A leucine, carried on a helix beside a strand of alternating hydrophobic residues and lysines, was the most distinctive residue of the site. The target was the archaeal small ribosomal subunit protein uS10, and the binder was a 124-residue nanobody with three binding loops, CDR1 to CDR3.

Target sequence: MKSYIKIRLEADNPEELQYVIDQIMQVAQAYNMKVVGPVPLPTKELKIVTRRTPCGDGSDTYETWRKRIRKRYITIYGDDKSIRNLLKIKVPPTVYIKIKMGQNKAK

Starting nanobody: QVQLVESGGGLVQTGDSLRLSCAASGRTDSLDIMGWFRQAPGKERELVAAIIISVAETYYADFAKGRFTISRDNAKNMLYLRMSSLKPEDTAVYYCAADEEVNLNKIYTDYDYWGQGTQVTVSS

Predicted starting complex, target first:
């Protein structure tokens, strides 16, 4: 019976995001699992406005801080035993990872 | 959708064992993970143990390792938590939880379905 795992990744640090993606790809390759993705999803941008200086002359200087939340979607197909190995990847605490596992019936 | 009902709590003595049960009903075939959480008065809710249903992979909090065992009866849609060597620090309300998706980085968060909880009290 063919199984799948759908993985959603979100992170603001592209290096940590890529680290997780690389682990996923390495495991999939080692166990000959079919990979669809990683598909980039729209990046969420968070805007944080901080007041730099109070100014009494009628102009305020604001510092804009931008946080970009990068999103990736990966689907992997394989045997139940092979897919279980994806549950053992090391995920930094700054990387949001959600999975859904299931089984497809043969076509 | 999914309903979770805990049972098996009660008053026990230090060193005793206790088995909690959680009966799942409704659309249980869509669930991907189930787990046990606990909340002591004045503290935040914390994971005790979780199990990914399709592969039976288990996760335990550090305080639970070696003392608690999570298990599931797939045919009956029952989740169990066997607690042994109980300590007064284990006194809390224990909750059954379930979700259709697994948050691998934070197994102890983002559950959609929760039971009402069962009280476990461990006396000296």
């Amino acid at each position: 019976m063919k199984s799948y795992i759908k993985i959603r990744l979100e992170a603001d640090n592209p290096e940590e995001l890529q680290y997780v993606i690389d682990q996923i790809m390495q495991v999939a390759q080692a166990y000959n699992m079919k990979v669809v993705g990683p598909v980039p999803l729209p990046t969420k941008e968070l805007k944080i406005v901080t007041r730099r200086t109070p100014c009494g002359d009628g102009s305020d200087t604001y510092e804009t801080w931008r946080k970009r939340i990068r999103k990736r979607y990966i689907t992997i197909y394989g045997d139940d035993k092979s897919i279980r190995n994806l549950l053992k990847i090391k995920v930094p605490p700054t990387v949001y990872i959600k999975i859904k596992m299931g089984q497809n019936k043969a076509k | 959708q999914v309903q979770l009902v805990e049972s098996g709590g009660g008053l026990v003595q230090t060193g005793d064992s206790l088995r909690l049960s959680c009966a799942a009903s409704g659309r249980t075939d869509s669930l991907d993970i189930m787990g046990w959480f606990r909340q002591a008065p004045g503290k935040e809710r914390e994971l005790v143990a979780a199990i990914i249903i399709s592969v039976a992979e288990t996760y335990y909090a550090d305080f639970a390792k070696g003392r608690f065992t999570i298990s599931r009866d797939n045919a009956k849609n029952m989740l169990y938590l066997r607690m042994s060597s109980l300590k007064p620090e284990d006194t809390a309300v224990y909750y059954c939880a379930a979700d259709e998706e697994v948050n691998l980085n934070k197994i102890y968060t983002d559950y959609d379905y929760w039971g009402q909880g069962t009280q476990v009290t461990v006396s000296s």

All structures were computed rather than measured, so every effect on binding should be read as a prediction. Residues are numbered sequentially along each chain, not by an antibody scheme. Each candidate was made from the incumbent, the best design so far, and compared with it. The starting design had no reliable placement on the target.

## Candidate 1: CDR1 and CDR3

D32G+L104I+D110A removed an aspartate from each of CDR1 and CDR3 and exchanged a CDR3 leucine for its isomer. None of the old residues had known partners. Together, the replacements were predicted to disfavor binding, and the starting design stayed. The candidate could not be placed reliably either, so no contact explained the loss.

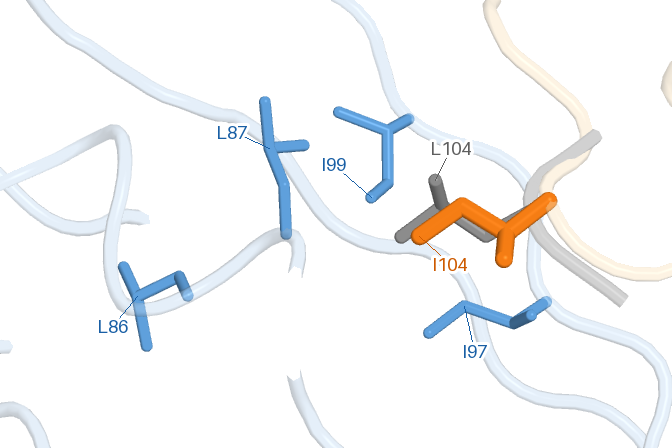
L104I is shown with target Leu86, Leu87, Ile97 and Ile99, with the old side chain in gray, the new one in orange and target residues in blue. Dashes in these pictures mark polar contacts in a single prediction; the description keeps to bonds found in a majority of the models.

## Candidate 2: a CDR2 glutamate

E57L put a hydrophobic side chain in place of the binder's charged Glu57, whose contacts were unknown. The variant's predicted binding was weaker than the incumbent's, and it was dropped. Its position on the target was too uncertain to suggest a reason.

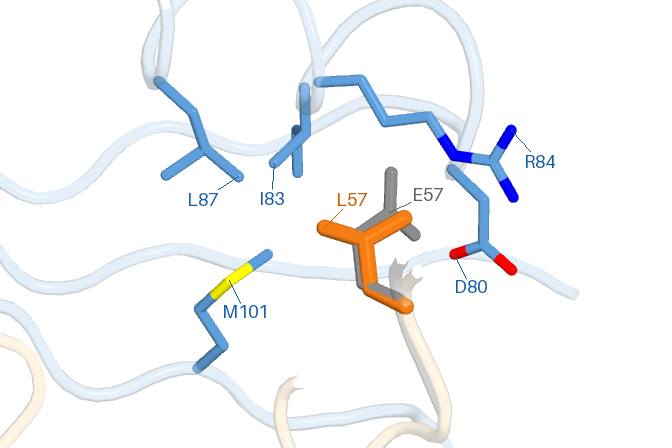
E57L is shown with target Asp80, Ile83, Arg84, Leu87 and Met101, with the old binder overlaid on the new pose.

## Candidate 3: charge in CDR3

E100K+N103S reversed one charge in CDR3 and shortened a nearby polar side chain, at positions with no established contacts. The modelled grip on the target loosened, and neither replacement was kept. No dependable complex emerged, and their effects could not be separated.

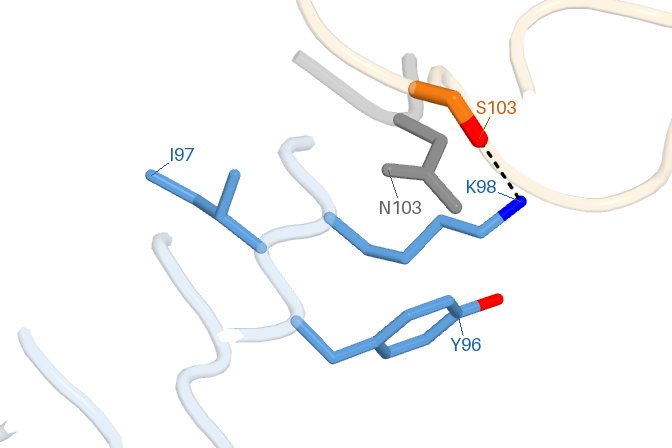
N103S appears with target Tyr96, Ile97 and Lys98.

## Candidate 4: an aromatic in CDR3

V102W+D110N exchanged a small valine for a bulky tryptophan and neutralized an aspartate. What the old residues touched was unknown. These CDR3 replacements disfavored binding in the prediction and were set aside. With the placement still unsettled, the loss could not be pinned on size or charge.

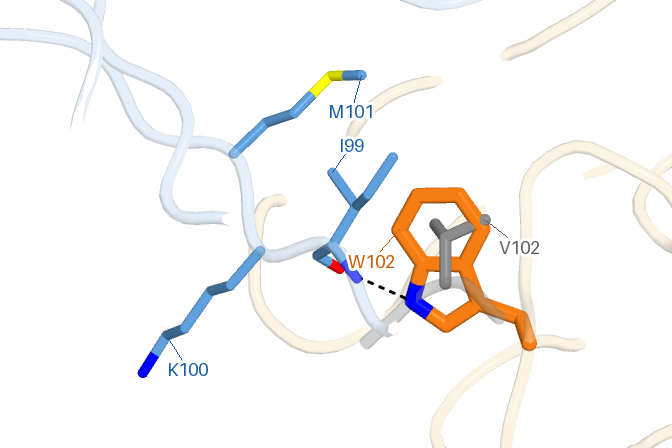
V102W appears with target Ile99, Lys100 and Met101.

## Candidate 5: branching in CDR3

L104I alone moved the branch of the binder's Leu104, which had no assigned partner, one carbon nearer the backbone. The variant was predicted to bind more weakly than the incumbent and was not retained. This showed that the replacement was unfavorable in the starting sequence, though no trustworthy structure showed why.

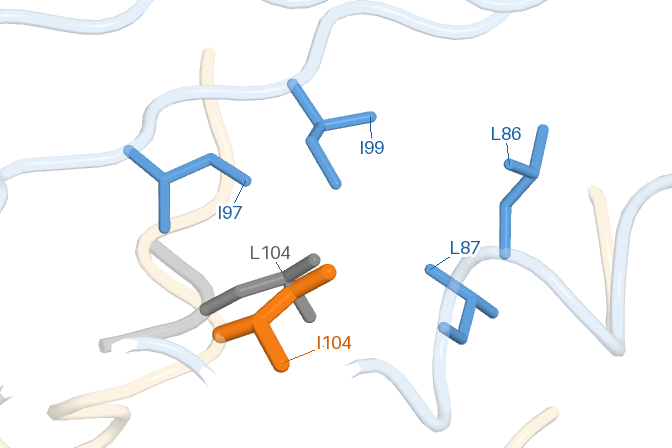
L104I is drawn with target Leu86, Leu87, Ile97 and Ile99.

## Candidate 6: shorter side chains

I52S+E100D+E101D made a CDR2 isoleucine small and polar, and shortened two CDR3 acids without altering their charge. None had known contacts. The candidate's computed grip slackened, leaving the incumbent in place. An uncertain pose left the cause open.

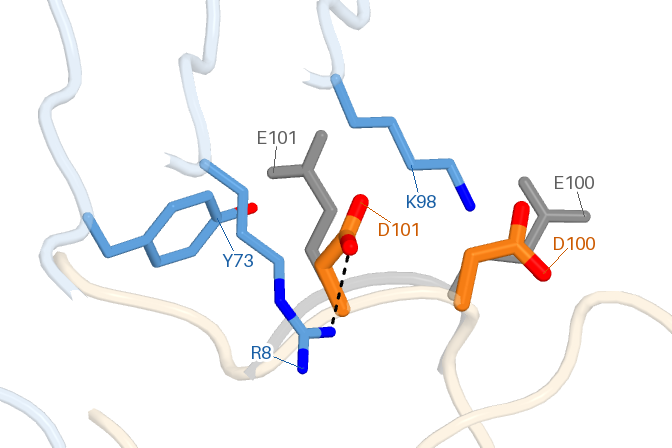
E100D+E101D is shown with target Arg8, Tyr73 and Lys98, with the old binder overlaid on the new pose.

## Candidate 7: leucines for acids

D32L+I52V+E101L replaced acids in CDR1 and CDR3 with leucines and trimmed the CDR2 isoleucine, all at positions with undetermined partners. The set was predicted to work against binding and was discarded. The added hydrophobic surface brought no well-defined interface to interpret.

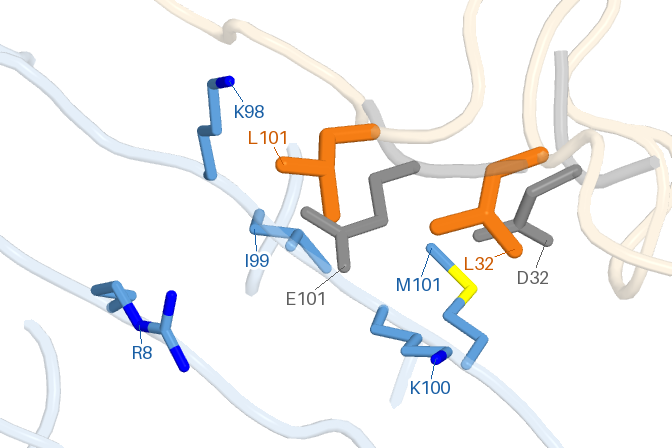
D32L+E101L is drawn with target Arg8, Lys98, Ile99, Lys100 and Met101.

## Candidate 8: an arginine and a serine

S54R+V102S gave CDR2 a long, positive side chain and made a hydrophobic CDR3 position polar. Neither old residue had a defined contact. Predicted binding for this variant fell below that of the incumbent, which stayed. The modelled complex was too doubtful to explain the difference.

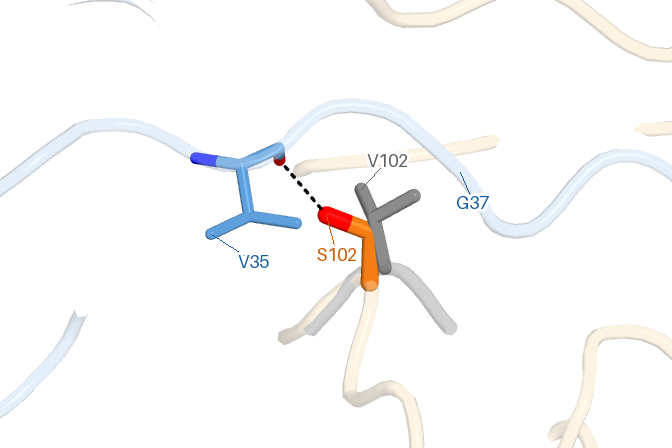
V102S is shown with target Val35 and Gly37, with the old binder superposed on the new pose.

## Candidate 9: length and flexibility

D32E+E101M+V102G lengthened the CDR1 acid, exchanged a CDR3 acid for methionine and removed the side chain next to it. The original contacts were unknown. The predicted grip loosened, and nothing was carried forward. Glycine can make a loop more mobile, but there was no credible pose against which to check that idea.

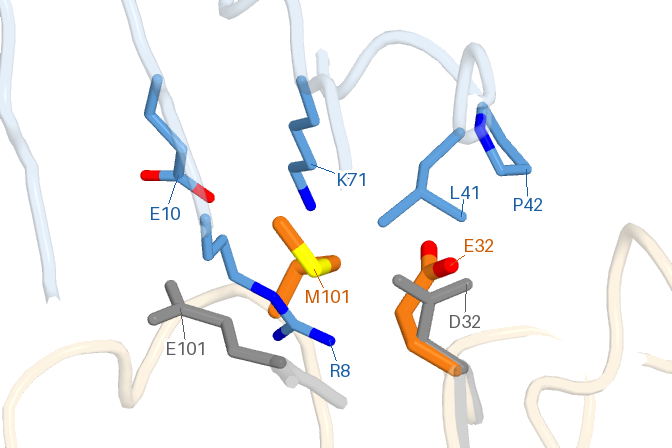
D32E+E101M is shown with target Arg8, Glu10, Leu41, Pro42 and Lys71, with the old binder overlaid on the new pose.

## Candidate 10: amide to acid

N103D added a negative charge to CDR3 while nearly preserving the shape of the binder's Asn103, which had no known partner. The replacement had a roughly neutral influence on predicted binding, and the starting design remained the incumbent. The charge alone did not settle where the nanobody sat.

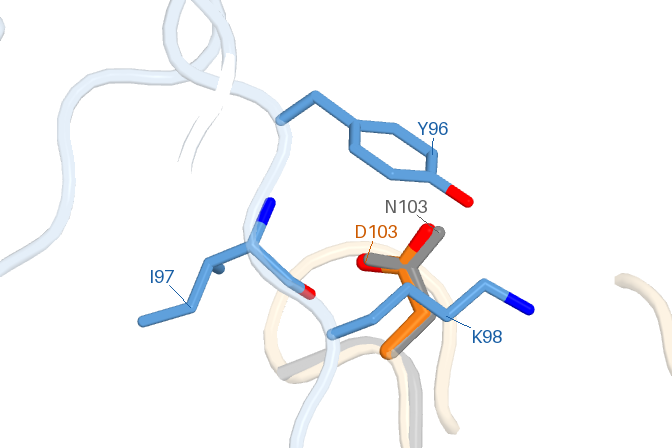
N103D appears with target Tyr96, Ile97 and Lys98.

## Candidate 11: CDR2 and CDR3

S54L+N103D+L104I combined a new leucine in CDR2 with two CDR3 replacements already tried singly. The old residues had no assignable contacts. This variant's predicted binding was far stronger than that of the starting design, and it became the incumbent.

The nanobody now had a defined position. Its Leu54 lay against Met101 and Gln103 on the target's strand, and its Asp103 rested on target Ile97. Binder Ile104 nestled among target Leu87, Ile89 and Ile99, where helix, loop and strand formed a hydrophobic patch suited to a branched aliphatic side chain.

Since L104I alone had been unfavorable and N103D neutral, Leu54 may have supplied a second hydrophobic anchor that let CDR3 settle. S54L was never tried alone, however, so the credit belonged to the combination.

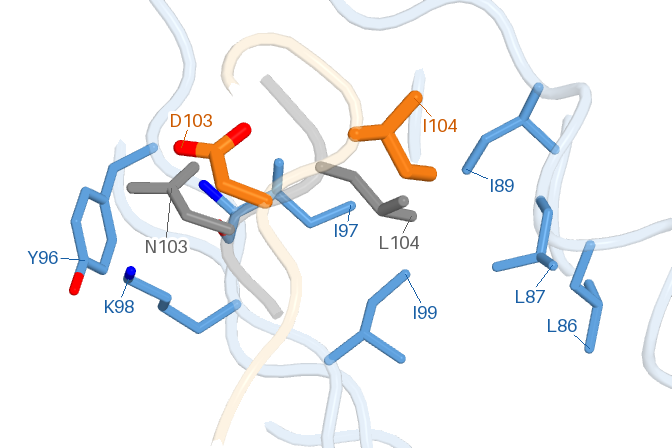
N103D+L104I is drawn with target Leu86, Leu87, Ile89, Tyr96, Ile97, Lys98 and Ile99.

## Candidate 12: all three loops

L31Y+L54T+E101W changed one residue in each loop. Binder Leu31 had made no consistent contact, while Leu54 had lain against target Met101 and Gln103. Binder Glu101 had formed a salt bridge with target Arg8 and leaned on target Lys98.

The modelled grip loosened sharply, and the candidate was rejected. It no longer had a reliable placement. Tryptophan could not reproduce the charge pairing, and threonine offered less hydrophobic surface than leucine. Either could have contributed, as could the new tyrosine.

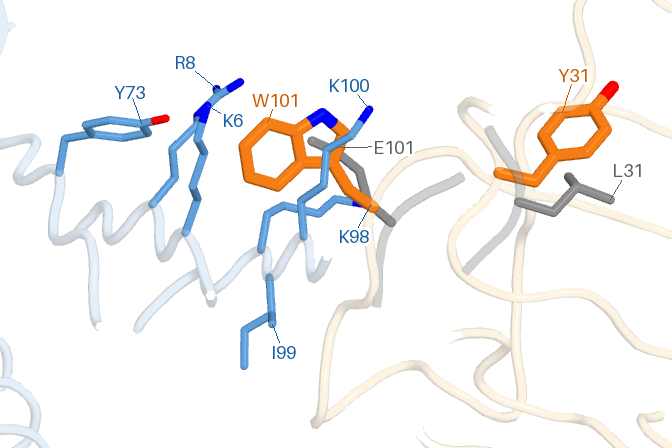
L31Y+E101W appears with target Lys6, Arg8, Tyr73, Lys98, Ile99 and Lys100.

## Candidate 13: either side of binder Ile104

D103N+N105P restored one CDR3 asparagine and replaced another with proline. Binder Asp103 had touched target Ile97, and binder Asn105 had hydrogen-bonded to the backbone of Val91 in a target loop.

The pair was predicted to disfavor binding strongly, so candidate 11 stayed. The defined pose was lost. Proline cannot donate a hydrogen bond and restricts the backbone, so it may have both broken the link to the target loop and displaced binder Ile104. Its effect was not separated from that of the lost charge.

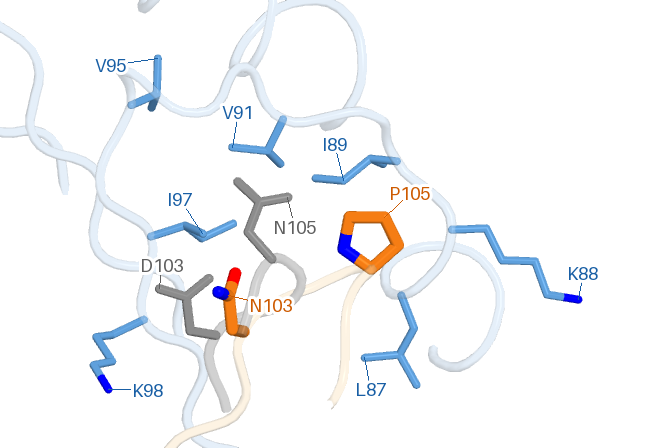
D103N+N105P is shown with target Leu87, Lys88, Ile89, Val91, Val95, Ile97 and Lys98, with the variant overlaid on the earlier design's pose.

## Candidate 14: CDR1 and CDR2

S30T+A56V+Y59H introduced a β-branched residue into each of CDR1 and CDR2 and exchanged a CDR2 tyrosine for histidine. Binder Ser30 had hydrogen-bonded through its backbone to target Lys100. Binder Ala56 had no lasting contact, and Tyr59 only grazed target Leu87.

The variant's computed binding was far weaker than the incumbent's, and it was dropped. It could not be positioned with confidence. The old contacts did not explain so large a loss, since threonine can make the same backbone bond; altered loop shape was one possibility.

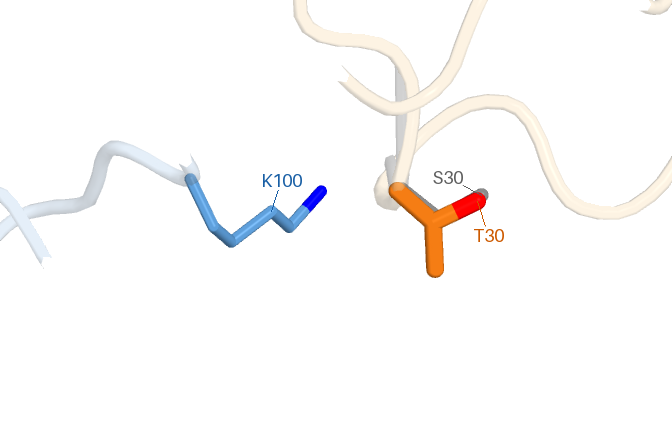
S30T is shown with target Lys100, with the variant superposed on the earlier design's pose.

## Candidate 15: one carbon in CDR3

V102I extended the binder's Val102, which had shared a backbone-to-backbone hydrogen bond with target Ile99. The predicted grip tightened, and this candidate became the incumbent.

Binder Ile102 kept that bond and also reached target Met101. As the only replacement, it could be credited with the gain. The extra carbon probably improved hydrophobic packing, while the retained β-branching suited an extended backbone running along the target's strand.

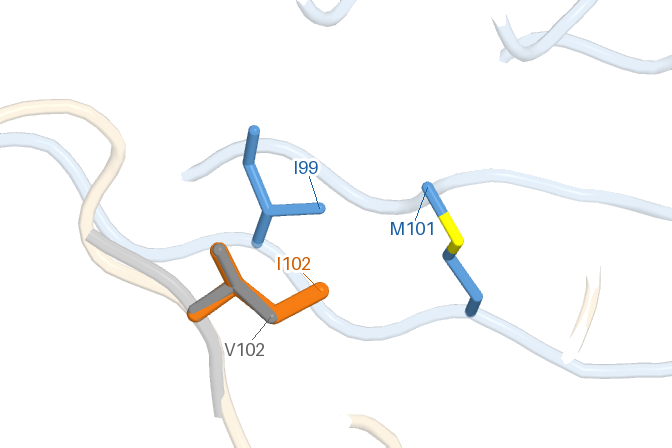
V102I is drawn with target Ile99 and Met101.

## Candidate 16: two CDR2 positions

I52V+E57L trimmed one side chain and made another hydrophobic. Binder Ile52 had rested on target Leu87 and Met101. Binder Glu57 had also touched Leu87 and formed a salt bridge with target Arg84. Together, the replacements favored predicted binding, and both passed into a new incumbent.

Binder Val52 and Leu57 each met target Leu87, and binder Ile102 traded its contact with Met101 for one with that same leucine. Binder Leu54 gained target Gly102, while binder Val55 gained target Met101 and lost a backbone hydrogen bond to Arg84. The salt bridge was gone too.

Better packing around the helix leucine plausibly outweighed the lost polar bonds, though neither replacement was isolated here. E57L alone had been unfavorable in candidate 2, so any benefit from it probably depended on Val52 or on the interface formed since.

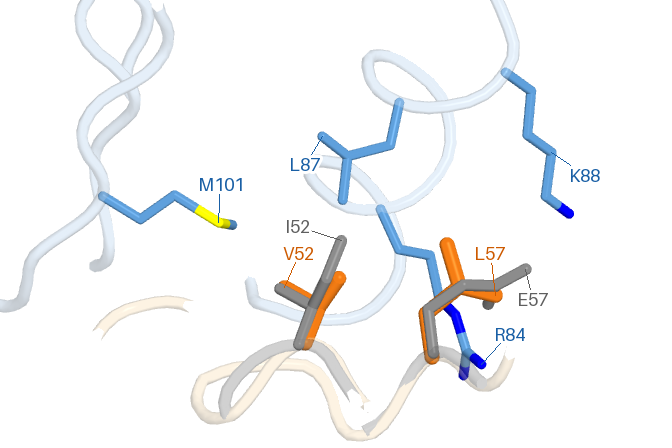
I52V+E57L appears with target Arg84, Leu87, Lys88 and Met101.

## Candidate 17: a ring and two reversions

L54F+I102V+D103N placed an aromatic ring in CDR2 and returned two CDR3 positions to their starting residues. Binder Leu54 had covered target Met101, Gly102 and Gln103. Binder Ile102 had touched target Leu87 and bonded to the backbone of Ile99, while binder Asp103 only brushed target Ile97 and Lys98.

This variant was predicted to bind far more weakly than the incumbent and was not kept. Binder Phe54 met the same residues as the leucine had, and Val102 kept its backbone bond but lost target Leu87. Binder Asn103 lay against target Lys98, and binder Val52 gained target Met101.

Reduced packing at position 102 was a likely contributor, consistent with candidate 15. Removing a negative charge near the target lysine, or a poorer fit of the ring, may have added to the loss, but the contacts alone did not account for its size.

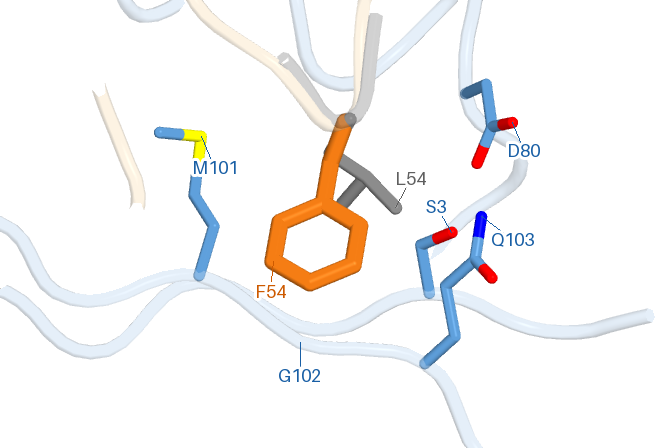
L54F is drawn with target Ser3, Asp80, Met101, Gly102 and Gln103.

## The resulting design

Candidate 16 was the best overall, differing from the start by I52V+S54L+E57L+V102I+N103D+L104I. Its predicted binding was far better than the starting design's, although its modelled interface carried only moderate confidence.

Final nanobody: QVQLVESGGGLVQTGDSLRLSCAASGRTDSLDIMGWFRQAPGKERELVAAIVILVALTYYADFAKGRFTISRDNAKNMLYLRMSSLKPEDTAVYYCAADEEIDINKIYTDYDYWGQGTQVTVSS

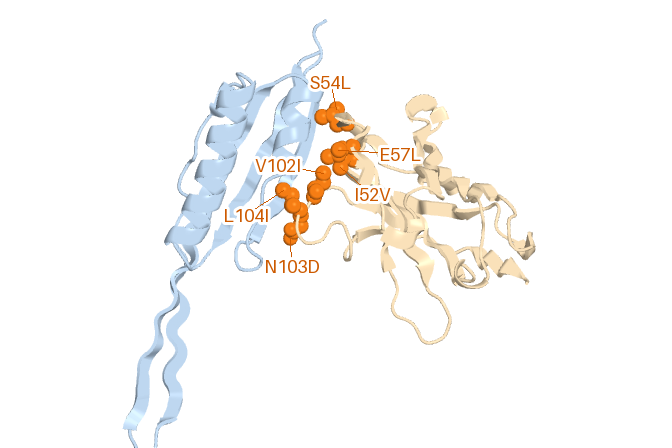
The whole final complex is shown with the target in pale blue, the binder in pale orange and the side chains that differ from the start as orange spheres.

## What the target wanted

The predictions favored medium-sized aliphatic side chains over the surface between the target's helix and strand. Binder Val52, Leu57, Ile102 and Ile104 gathered around target Leu87, with Ile104 extending to target Ile89 and Ile99, while binder Leu54 and Val55 covered target Met101. Isoleucine at binder position 102 was the only gain isolated by a single replacement.

Polar contacts bordered this patch in the favored design. The binder acids Asp32 and Glu101 paired with target Lys100 and Arg8, respectively, and binder Asp103 lay near target Lys98. The backbones of binder Ser30 and Glu100 also bonded to target Lys100. Binder Asp32, Ile102 and Asn105 hydrogen-bonded to the target's backbone at Met101, Ile99 and Val91, respectively.

The predictions went strongly against sets that put threonine or phenylalanine at binder position 54, tryptophan at 101, asparagine at 103 or proline at 105, and against the seemingly peripheral S30T+A56V+Y59H. These warnings came from combined replacements, so no single residue could take the blame. Context also mattered: L104I and E57L were each unfavorable alone in the starting sequence, and were favored only as part of sets that placed other aliphatic side chains with them over target Leu87 and Met101.